A proline in a loop of the target, a bacterial tetrapyrrole methylase domain-containing protein, offered its backbone for hydrogen bonding beside a stretch of exposed helices. The starting design, a 94-residue minibinder, met this loop with one of its strands. All structures and effects on binding described here were computed by a predictive model, and none was measured.

Target sequence: MGQLNPNGAIFLSAGVPDASAKHFMGVGDTAAISAAVSALLYVTLGRRRLVWGGHPSITPMVWSFAETMSVDYGTWVKLYQSEIFEDEFPEETARFQNVVITKRGDDVASSLEHMRKRMLDETDFSAAVFVGGMKGIMDEYTLFKERAPEAAIIPVMSTGGAAEVLGTRLRIAPSLALQLDYVALLHETLQIDVNEKRYTTPEQQPKDLRARIARPEHPA

Starting binder sequence: MEKILNFVNGKSKVLSLEEAKKIVKEEGLKPKKIELKARMYLDPKLILYLFIAEVEDKEGEEYYFVFMFIFPRSEDEEEIKKRVINFAKEVFKS

In silico complex, binder last:
């Protein structure tokens, strides 16, 4: 994997599978999905913008973890939601500072396609992280690959579901495929140094990656 | 600090302890298995623990609760597991 653009955003494609996920290896591991999404927020908040398409199993989790770390990092995350689901938005949707509601089409499929295209066109991405999920996750992968072909693809295979299927298709190295320390996995695959400073807003972050690195004064 | 998420039909919701107890009673939910799924080392002195409770309703349908617990790193893990098990018992008592 080459060097990622440190000024690019991270796309999160995640979901907890439901009963309709007959084509995936069992039901995704809900706790592993929760751990991976939490680790992603831990690694990226204050360091990289994070964008996701509002899966209702994920949005409350993102809010819960972000609140635990600090509400001050709220400008680092951006949520896209299709208007077609307005009556089903999680309560936590209203808590995010950066929410884009996209216009619905004639049906669910056209509405999600529109939201996804807009979401992927409006931000420059350096990577996409795939966690759990079902067909919608595979649809997002296909579109992401078309729209951001230079960006890295990071399936967290141990979360099961579409992420496991995708990682198998991409022949992810066994050392990465079996990794259960999600913080370590994501620091490595996203190329985010553990000593990268966190900034309250993206506008405060220097463009030069080396300017972001804190020098450890006394490694314990 | 603890947080409870309930996952049903591809959605999640953050619950208070009292909301969780109410759902458990109203739906007749019974725990099948409660296990530690993940630990994350939060800066500077905290560990986040994720536990999953696999539950069944009265018709045999399977559901999941995820418990997120934050403890000081100095806490003994076996004592943490006992506290989590006791918390889960409180949630699922009928």
């Amino acid at each position: 994997m080459g060097q990622l653009n440190p000024n690019g955003a991270i796309f999160l494609s995640a979901g907890v599978p439901d009963a309709s996920a007959k084509h995936f290896m069992g039901v995704g591991d809900t706790a592993a999905i929760s751990a991976a999404v939490s680790a992603l927020l831990y690694v990226t908040l204050g360091r990289r913008r994070l964008v996701w398409g509002g899966h209702p199993s994920i949005t409350p989790m993102v809010w819960s973890f972000a609140e635990t770390m600090s509400v001050d990092y709220g400008t680092w995350v951006k949520l896209y939601q299709s208007e077609i689901f307005e009556d089903e938005f999680p309560e936590e949707t209203a808590r995010f500072q950066n929410v884009v509601i996209t216009k619905r089409g004639d049906d669910v499929a056209s509405s999600l396609e529109h939201m996804r295209k807009r979401m992927l066109d409006e931000t420059d991405f350096s990577a996409a992280v795939f966690v759990g999920g079902m067909k919608g996750i595979m649809d997002e992968y296909t579109l992401f690959k078309e729209r951001a072909p230079e960006a890295a693809i990071i399936p967290v295979m141990s979360t099961g579901g579409a992420a496991e299927v995708l990682g198998t298709r991409l022949r992810i190295a066994p050392s990465l495929a079996l990794q259960l320390d999600y913080v370590a996995l994501l620091h490595e695959t996203l190329q985010i140094d553990v000593n990268e400073k966190r900034y309250t807003t993206p506008e405060q972050q220097p463009k030069d990656l080396r300017a972001r690195i804190a020098r450890p004064e006394h490694p314990a | 600090m603890e947080k409870i998420l309930n996952f049903v039909n591809g959605k999640s919701k953050v619950l208070s302890l009292e909301e969780a107890k109410k759902i458990v009673k109203e739906e007749g939910l019974k725990p099948k298995k409660i296990e530690l799924k993940a630990r994350m080392y939060l800066d500077p002195k905290l560990i986040l623990y994720l536990f999953i409770a696999e539950v069944e309703d009265k018709e045999g349908e399977e559901y999941y609760f995820v418990f997120m617990f934050i403890f000081p790193r100095s806490e003994d893990e076996e004592e943490i597991k006992k506290r989590v098990i006791n918390f889960a018992k409180e949630v699922f008592k009928s």

In the starting model, binder S12 hydrogen-bonded to the backbone of target P56 and S57. Binder L5 and F7 lay against target M61, while binder M40, L50 and I52 covered the helix bearing target A31 and A35. Binder L42 and D43 met target Y42. A script chose the swaps, and each candidate was built from and compared with the best design so far.

## Candidate 1: G10K

With G10K, the binder was expected to bind less tightly. Binder G10 sat in a loop that grazed target V16, D18, H55, P56 and S57, and the lysine variant could not be placed reliably on the target. Glycine allows close approach and backbone angles that other residues disfavor, so a side chain may have crowded or reshaped this loop.

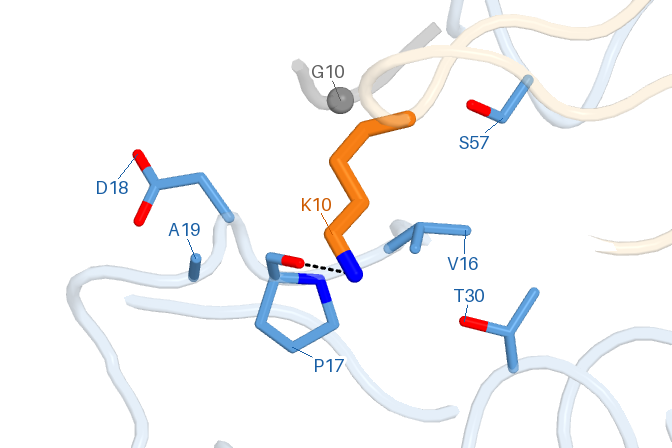
G10K near target V16, D18 and S57, with the old side chain in gray, the new one in orange and target residues in blue. Throughout, dashed lines are the polar contacts of just the one model drawn; only those that persist from model to model count as bonds in the text.

## Candidate 2: V14L

For V14L, the predicted binding outlook was negative. Binder V14, on the second strand, had rested against target P60, whereas the leucine variant had no dependable binding position. Valine is short and favors strands, and a longer side chain may have fitted less well against the target helix.

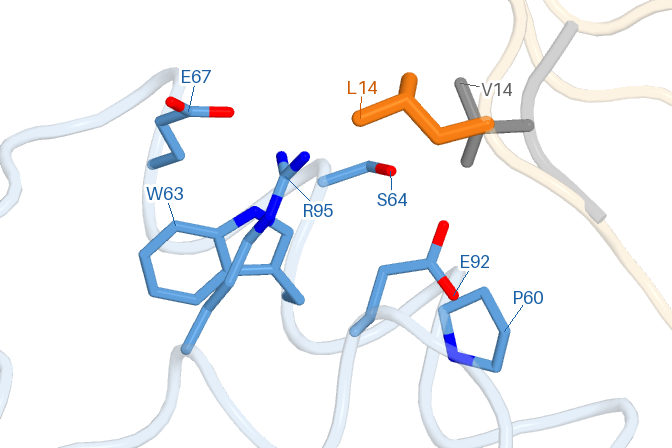
V14L with target P60, S64 and E92.

## Candidate 3: L42I

The L42I variant was predicted to associate less readily than the best design so far. Binder L42, on the third strand, had leaned on the ring of target Y42, and with isoleucine the arrangement of the complex became uncertain. The two side chains are equally large and similarly hydrophobic, which suggested that shape mattered here.

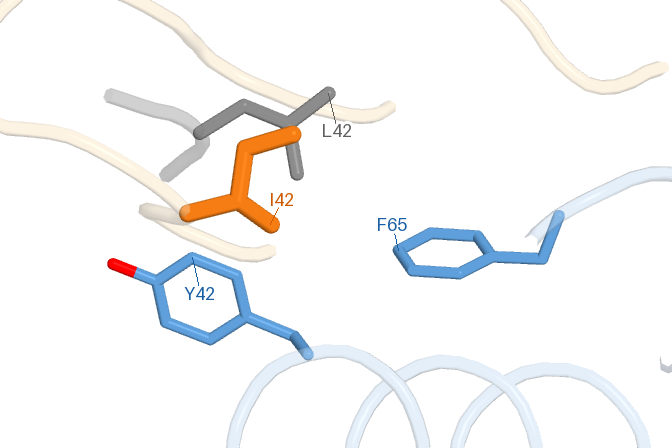
L42I beside target Y42 and F65.

## Candidate 4: S12Q

Given S12Q, the model expected greatly diminished binding. Binder S12 had paired backbone to backbone with target P56, and it also touched target S57 and hydrogen-bonded to its backbone. No reliable complex emerged with glutamine. Where two backbones approach so closely, there was probably room only for a small side chain.

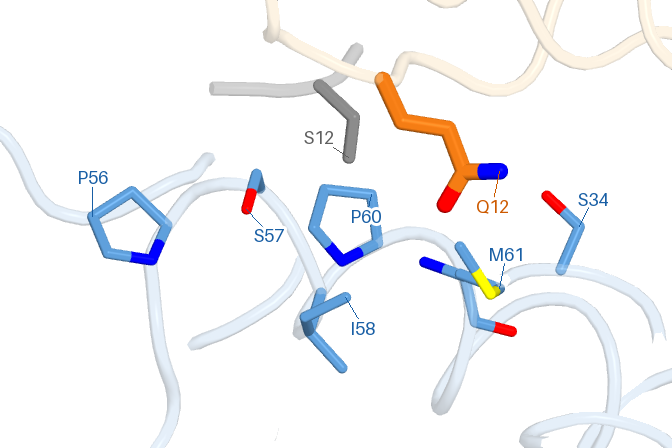
S12Q among target P56, S57, P60 and M61.

## Candidate 5: S12N and K37F

With S12N and K37F, the binder was expected to bind far less tightly, and its placement was uncertain. Asparagine added bulk beside target P56 and S57. Phenylalanine removed the charge of binder K37, which had formed a salt bridge with target D29 and lain against target A31. This candidate could not separate the two effects.

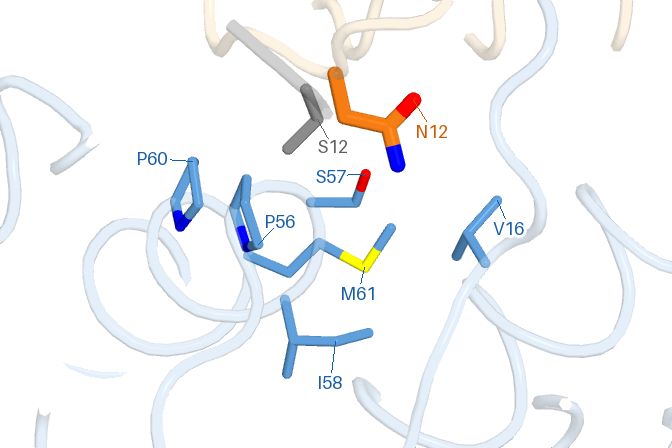
S12N with target P56, S57, P60 and M61.

## Candidate 6: K45Y

For K45Y, the predicted binding outlook was positive. Neither lysine nor tyrosine at this binder loop position kept a steady contact with the target. Elsewhere, binder I70 gained a hydrophobic contact with target F65. The effect may have been indirect, since the contacts at position 45 did not explain it. K45Y was carried forward.

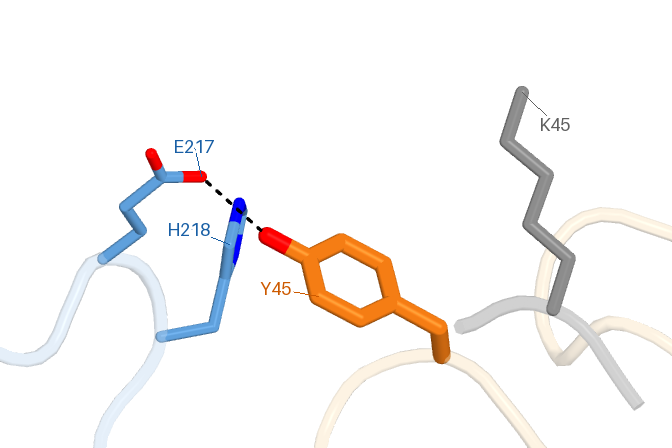
K45Y with target E217 and H218.

## Candidate 7: N9G

The N9G variant was predicted to associate far less readily than the best design so far. Binder N9 had rested on target A19, while glycine only brushed target D18, and binder V14 lost its contact with target S64. Placing a second glycine next to binder G10 may have loosened the loop leading into the second strand.

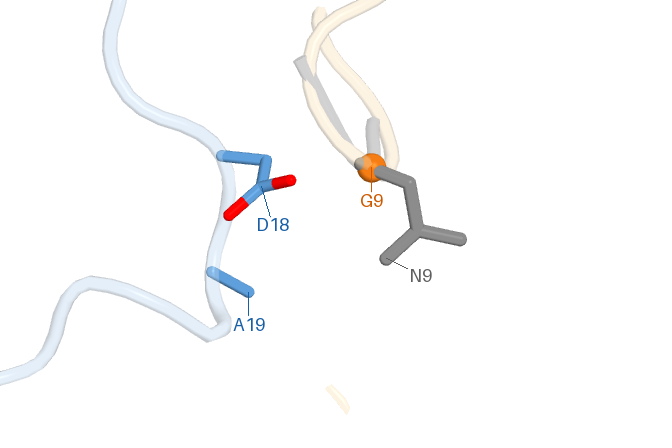
N9G near target D18 and A19.

## Candidate 8: L42M and Y45H

Given L42M and Y45H, the model expected sharply diminished binding. Binder M42 kept the contact with target Y42 and also reached target M69, while histidine at 45, like tyrosine, held no steady contact. The second strand, however, lost contacts between binder S12 and target P60 and between binder V14 and target S64, along with the salt bridge from binder K13 to target E91. These losses may have outweighed the local gain, though neither swap could be singled out.

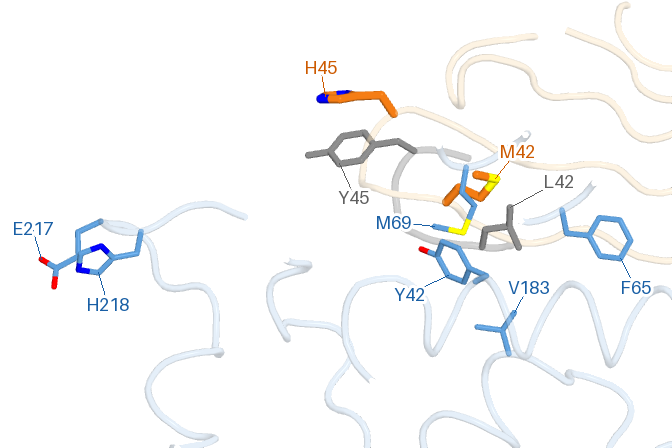
L42M and Y45H with target Y42, M69, E217 and H218.

## Candidate 9: L42M

With L42M alone, the binder was expected to bind much less tightly. Leucine had lain against target Y42, but the methionine variant found no trustworthy position. Methionine was thus enough for a large predicted loss, leaving the role of Y45H unresolved. With both isoleucine and methionine faring poorly, this spot appeared to favor leucine's particular shape.

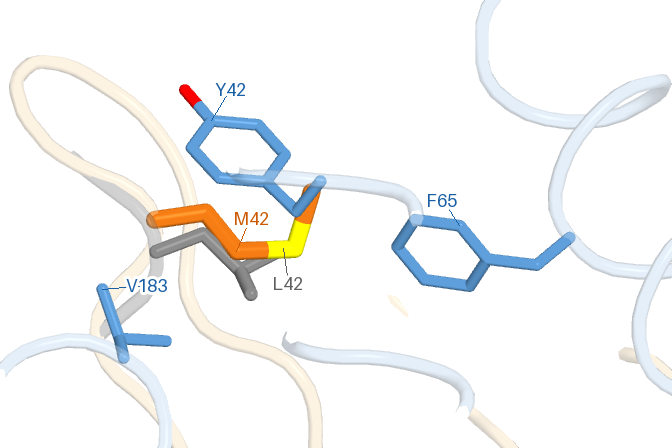
L42M laid onto the earlier design's pose, with target Y42, F65 and V183.

## Candidate 10: N9L

For N9L, the predicted binding outlook was strongly negative. Binder N9 had touched target A19, and the leucine variant could not be positioned with confidence. Leucine resembles asparagine in size but lacks its amide and is less suited to tight turns. Together with N9G, this suggested that asparagine helped hold the loop's shape.

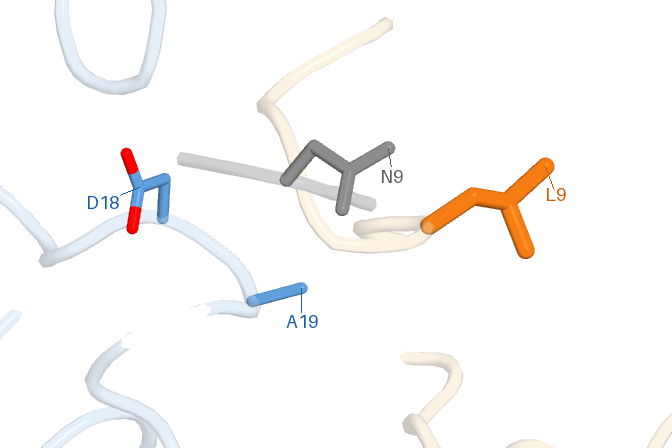
N9L laid onto the earlier design's pose, with target D18 and A19.

## Candidate 11: S12N

The S12N variant was predicted to associate much less readily than the best design so far. Binder S12 had hydrogen-bonded to target P56 and S57 and fitted against target S57 and P60, whereas asparagine left the complex poorly defined. The large predicted loss therefore did not require K37F. Both amides tried here were polar but larger than serine, consistent with a shortage of space.

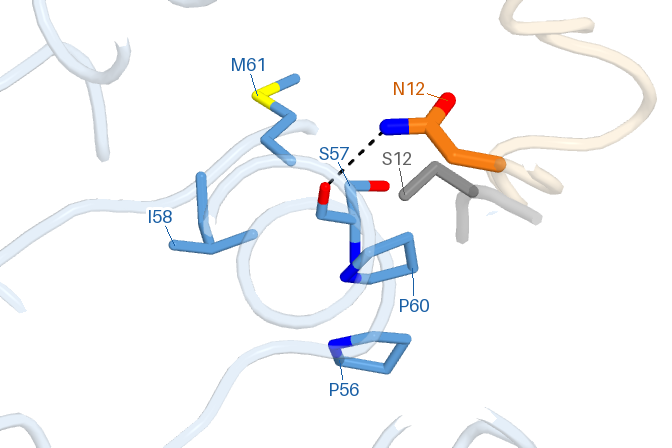
S12N beside target P56, S57 and P60.

## Candidate 12: D43E and V66L

Given D43E and V66L, the model expected diminished binding. Binder D43 had touched and hydrogen-bonded to target Y42, but the longer glutamate kept no steady contact. Binder L66 settled against target S34, which valine had only skimmed. Binder M40 moved from target A35 toward target S38, Y42 and F65, and the contacts of binder K13 with target E91 and binder V14 with target S64 disappeared. The lost polar interactions may have outweighed the new packing, but the two swaps were not separated.

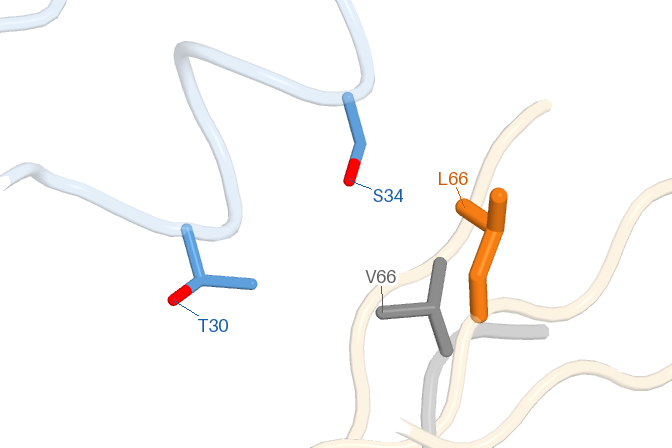
V66L with target T30 and S34.

## Candidate 13: F7W

With F7W, the binder was expected to bind far less tightly. Binder F7, on the first strand, had nestled among target V16, T30 and M61, and the tryptophan variant had no reliable placement. This largely nonpolar patch accommodated a phenyl ring, but the broader indole was probably too large.

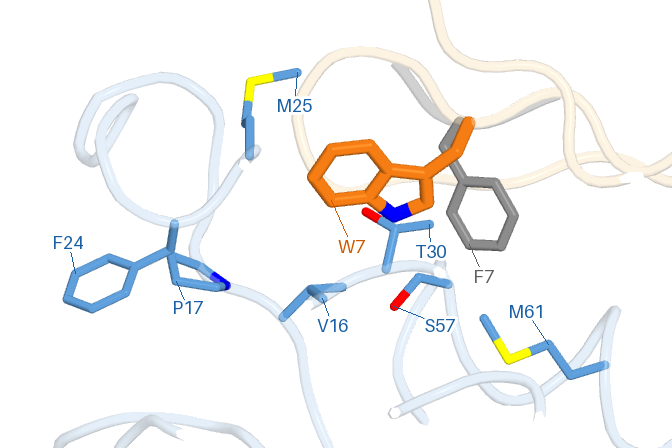
F7W among target V16, T30 and M61.

## Candidate 14: M40Q and I52V

For M40Q and I52V together, the predicted binding outlook was positive. Binder M40 had contacted target A35, A39 and Y182. Glutamine kept the contacts with A35 and Y182 and added hydrogen bonds to the backbone of target L180 and Y182. Binder I52 had covered target V27, T30 and A31, while the smaller valine only grazed A31.

An amide suits exposed loop backbone, offering hydrogen bonds that methionine largely cannot. This was a plausible source of the gain, although neither swap was tested alone. Both were carried forward.

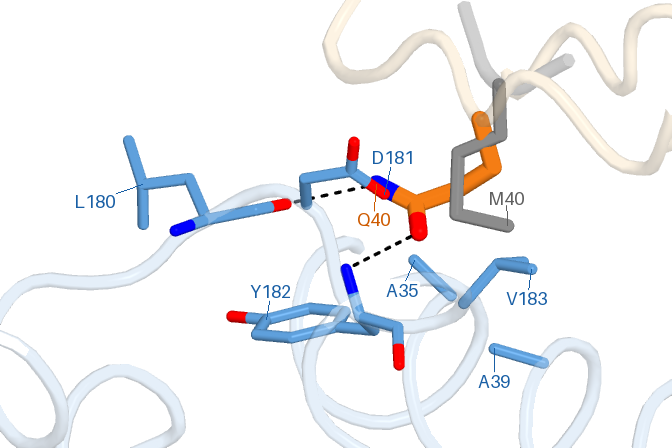
M40Q with target A35, L180, Y182 and V183.

## Candidate 15: G10Y and A38G

The variant combining G10Y and A38G was predicted to associate far less readily than the best design so far. Binder G10 had by then formed a backbone hydrogen bond with target S57, and binder A38 had lightly touched target A35. Neither replacement held a steady contact, and the binder shifted on the target.

Binder V66 and M68 gained contacts with target A31 and S34, respectively, but binder M1 and K3 left target T68, and K3 lost its salt bridge to target E67. The result agreed with a need for glycine at 10, though glycine at 38 could also have weakened the third strand.

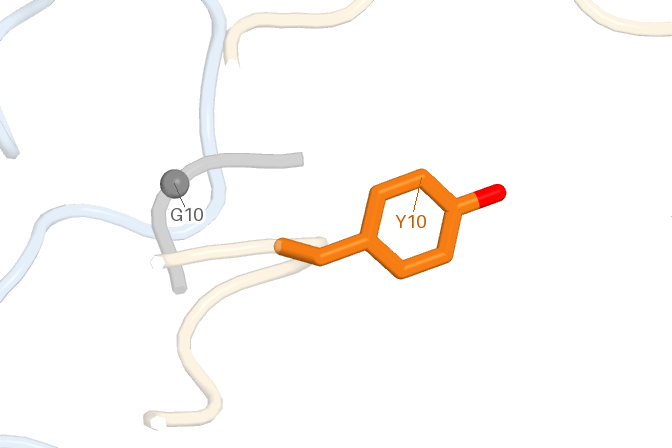
G10Y with the old binder laid onto the new pose and no target residue close enough to be drawn.

## Candidate 16: Y64E

Given Y64E, the model expected improved binding. Binder Y64, on the fifth strand, had made no steady contact, whereas glutamate hydrogen-bonded to target T30. Binder Q40 also gained a hydrogen bond to the backbone of target V183. A carboxylate is a good acceptor for a threonine hydroxyl, which may explain the benefit. Y64E was carried forward.

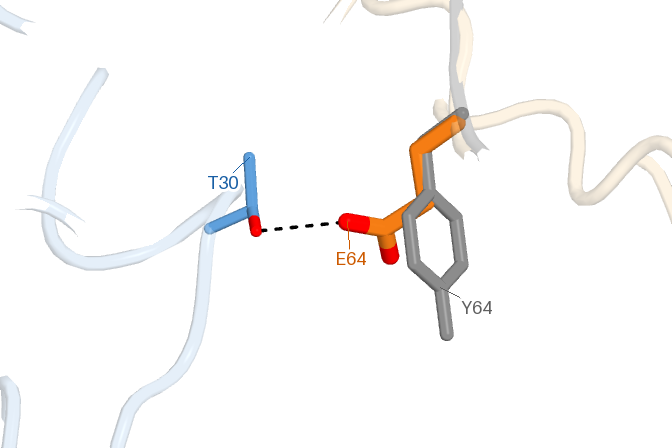
Y64E with target T30.

## Candidate 17: V14K

With V14K, the binder was expected to bind far less tightly. Lysine kept binder V14's contacts with target S64 and E92, including a backbone hydrogen bond to E92, and formed a salt bridge with target E67. It gave up the contact with target P60, however. Also lost were the links from binder G10 to target S57, binder K13 to target E91 and binder Q40 to target V183. As with leucine, a longer side chain seemed to disturb the strand's fit, and the new salt bridge did not compensate.

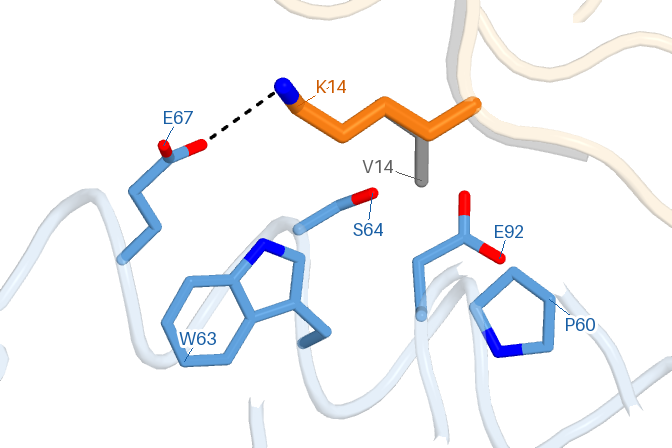
V14K with target P60, S64, E67 and E92.

## The resulting design

The best design overall was candidate 16, carrying M40Q, K45Y, I52V and Y64E. Its interface was modelled with confidence, and it was predicted to bind far better than the starting design.

Final binder sequence: MEKILNFVNGKSKVLSLEEAKKIVKEEGLKPKKIELKARQYLDPYLILYLFVAEVEDKEGEEYEFVFMFIFPRSEDEEEIKKRVINFAKEVFKS

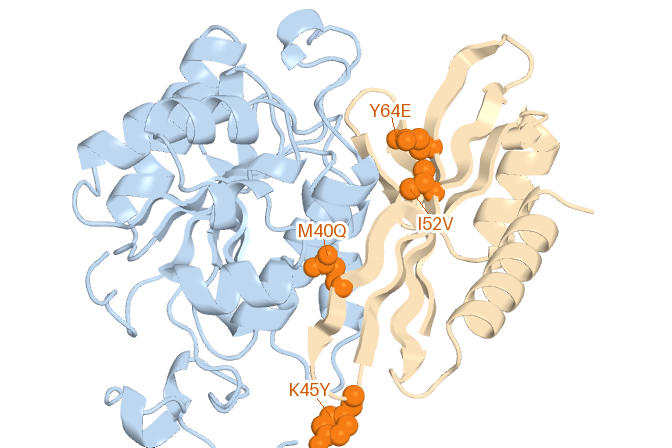
The final complex, with the target in pale blue, the binder in pale orange and side chains that differ from the start as orange spheres.

## What the predictions favored

The predictions favored a close fit against target P56, S57 and P60, with glycine at binder position 10, a small serine at 12 and a compact valine at 14, preceded by asparagine at 9. Hydrophobic contacts favored phenylalanine at binder 7, against target V16, T30 and M61, and leucine at binder 42, against target Y42.

Around these, the favored design placed polar groups within reach of specific partners: binder Q40 at the backbone of target L180, Y182 and V183, binder E64 at target T30, and binder D43 at target Y42. Binder K3 and K13 paired with target E67 and E91. Tyrosine at binder 45 was favored without a clear structural reason.

The predictions argued against enlarging binder positions 7, 10, 12 or 14, replacing N9 or reshaping L42, and against new contacts made at the expense of the second strand's fit to the target.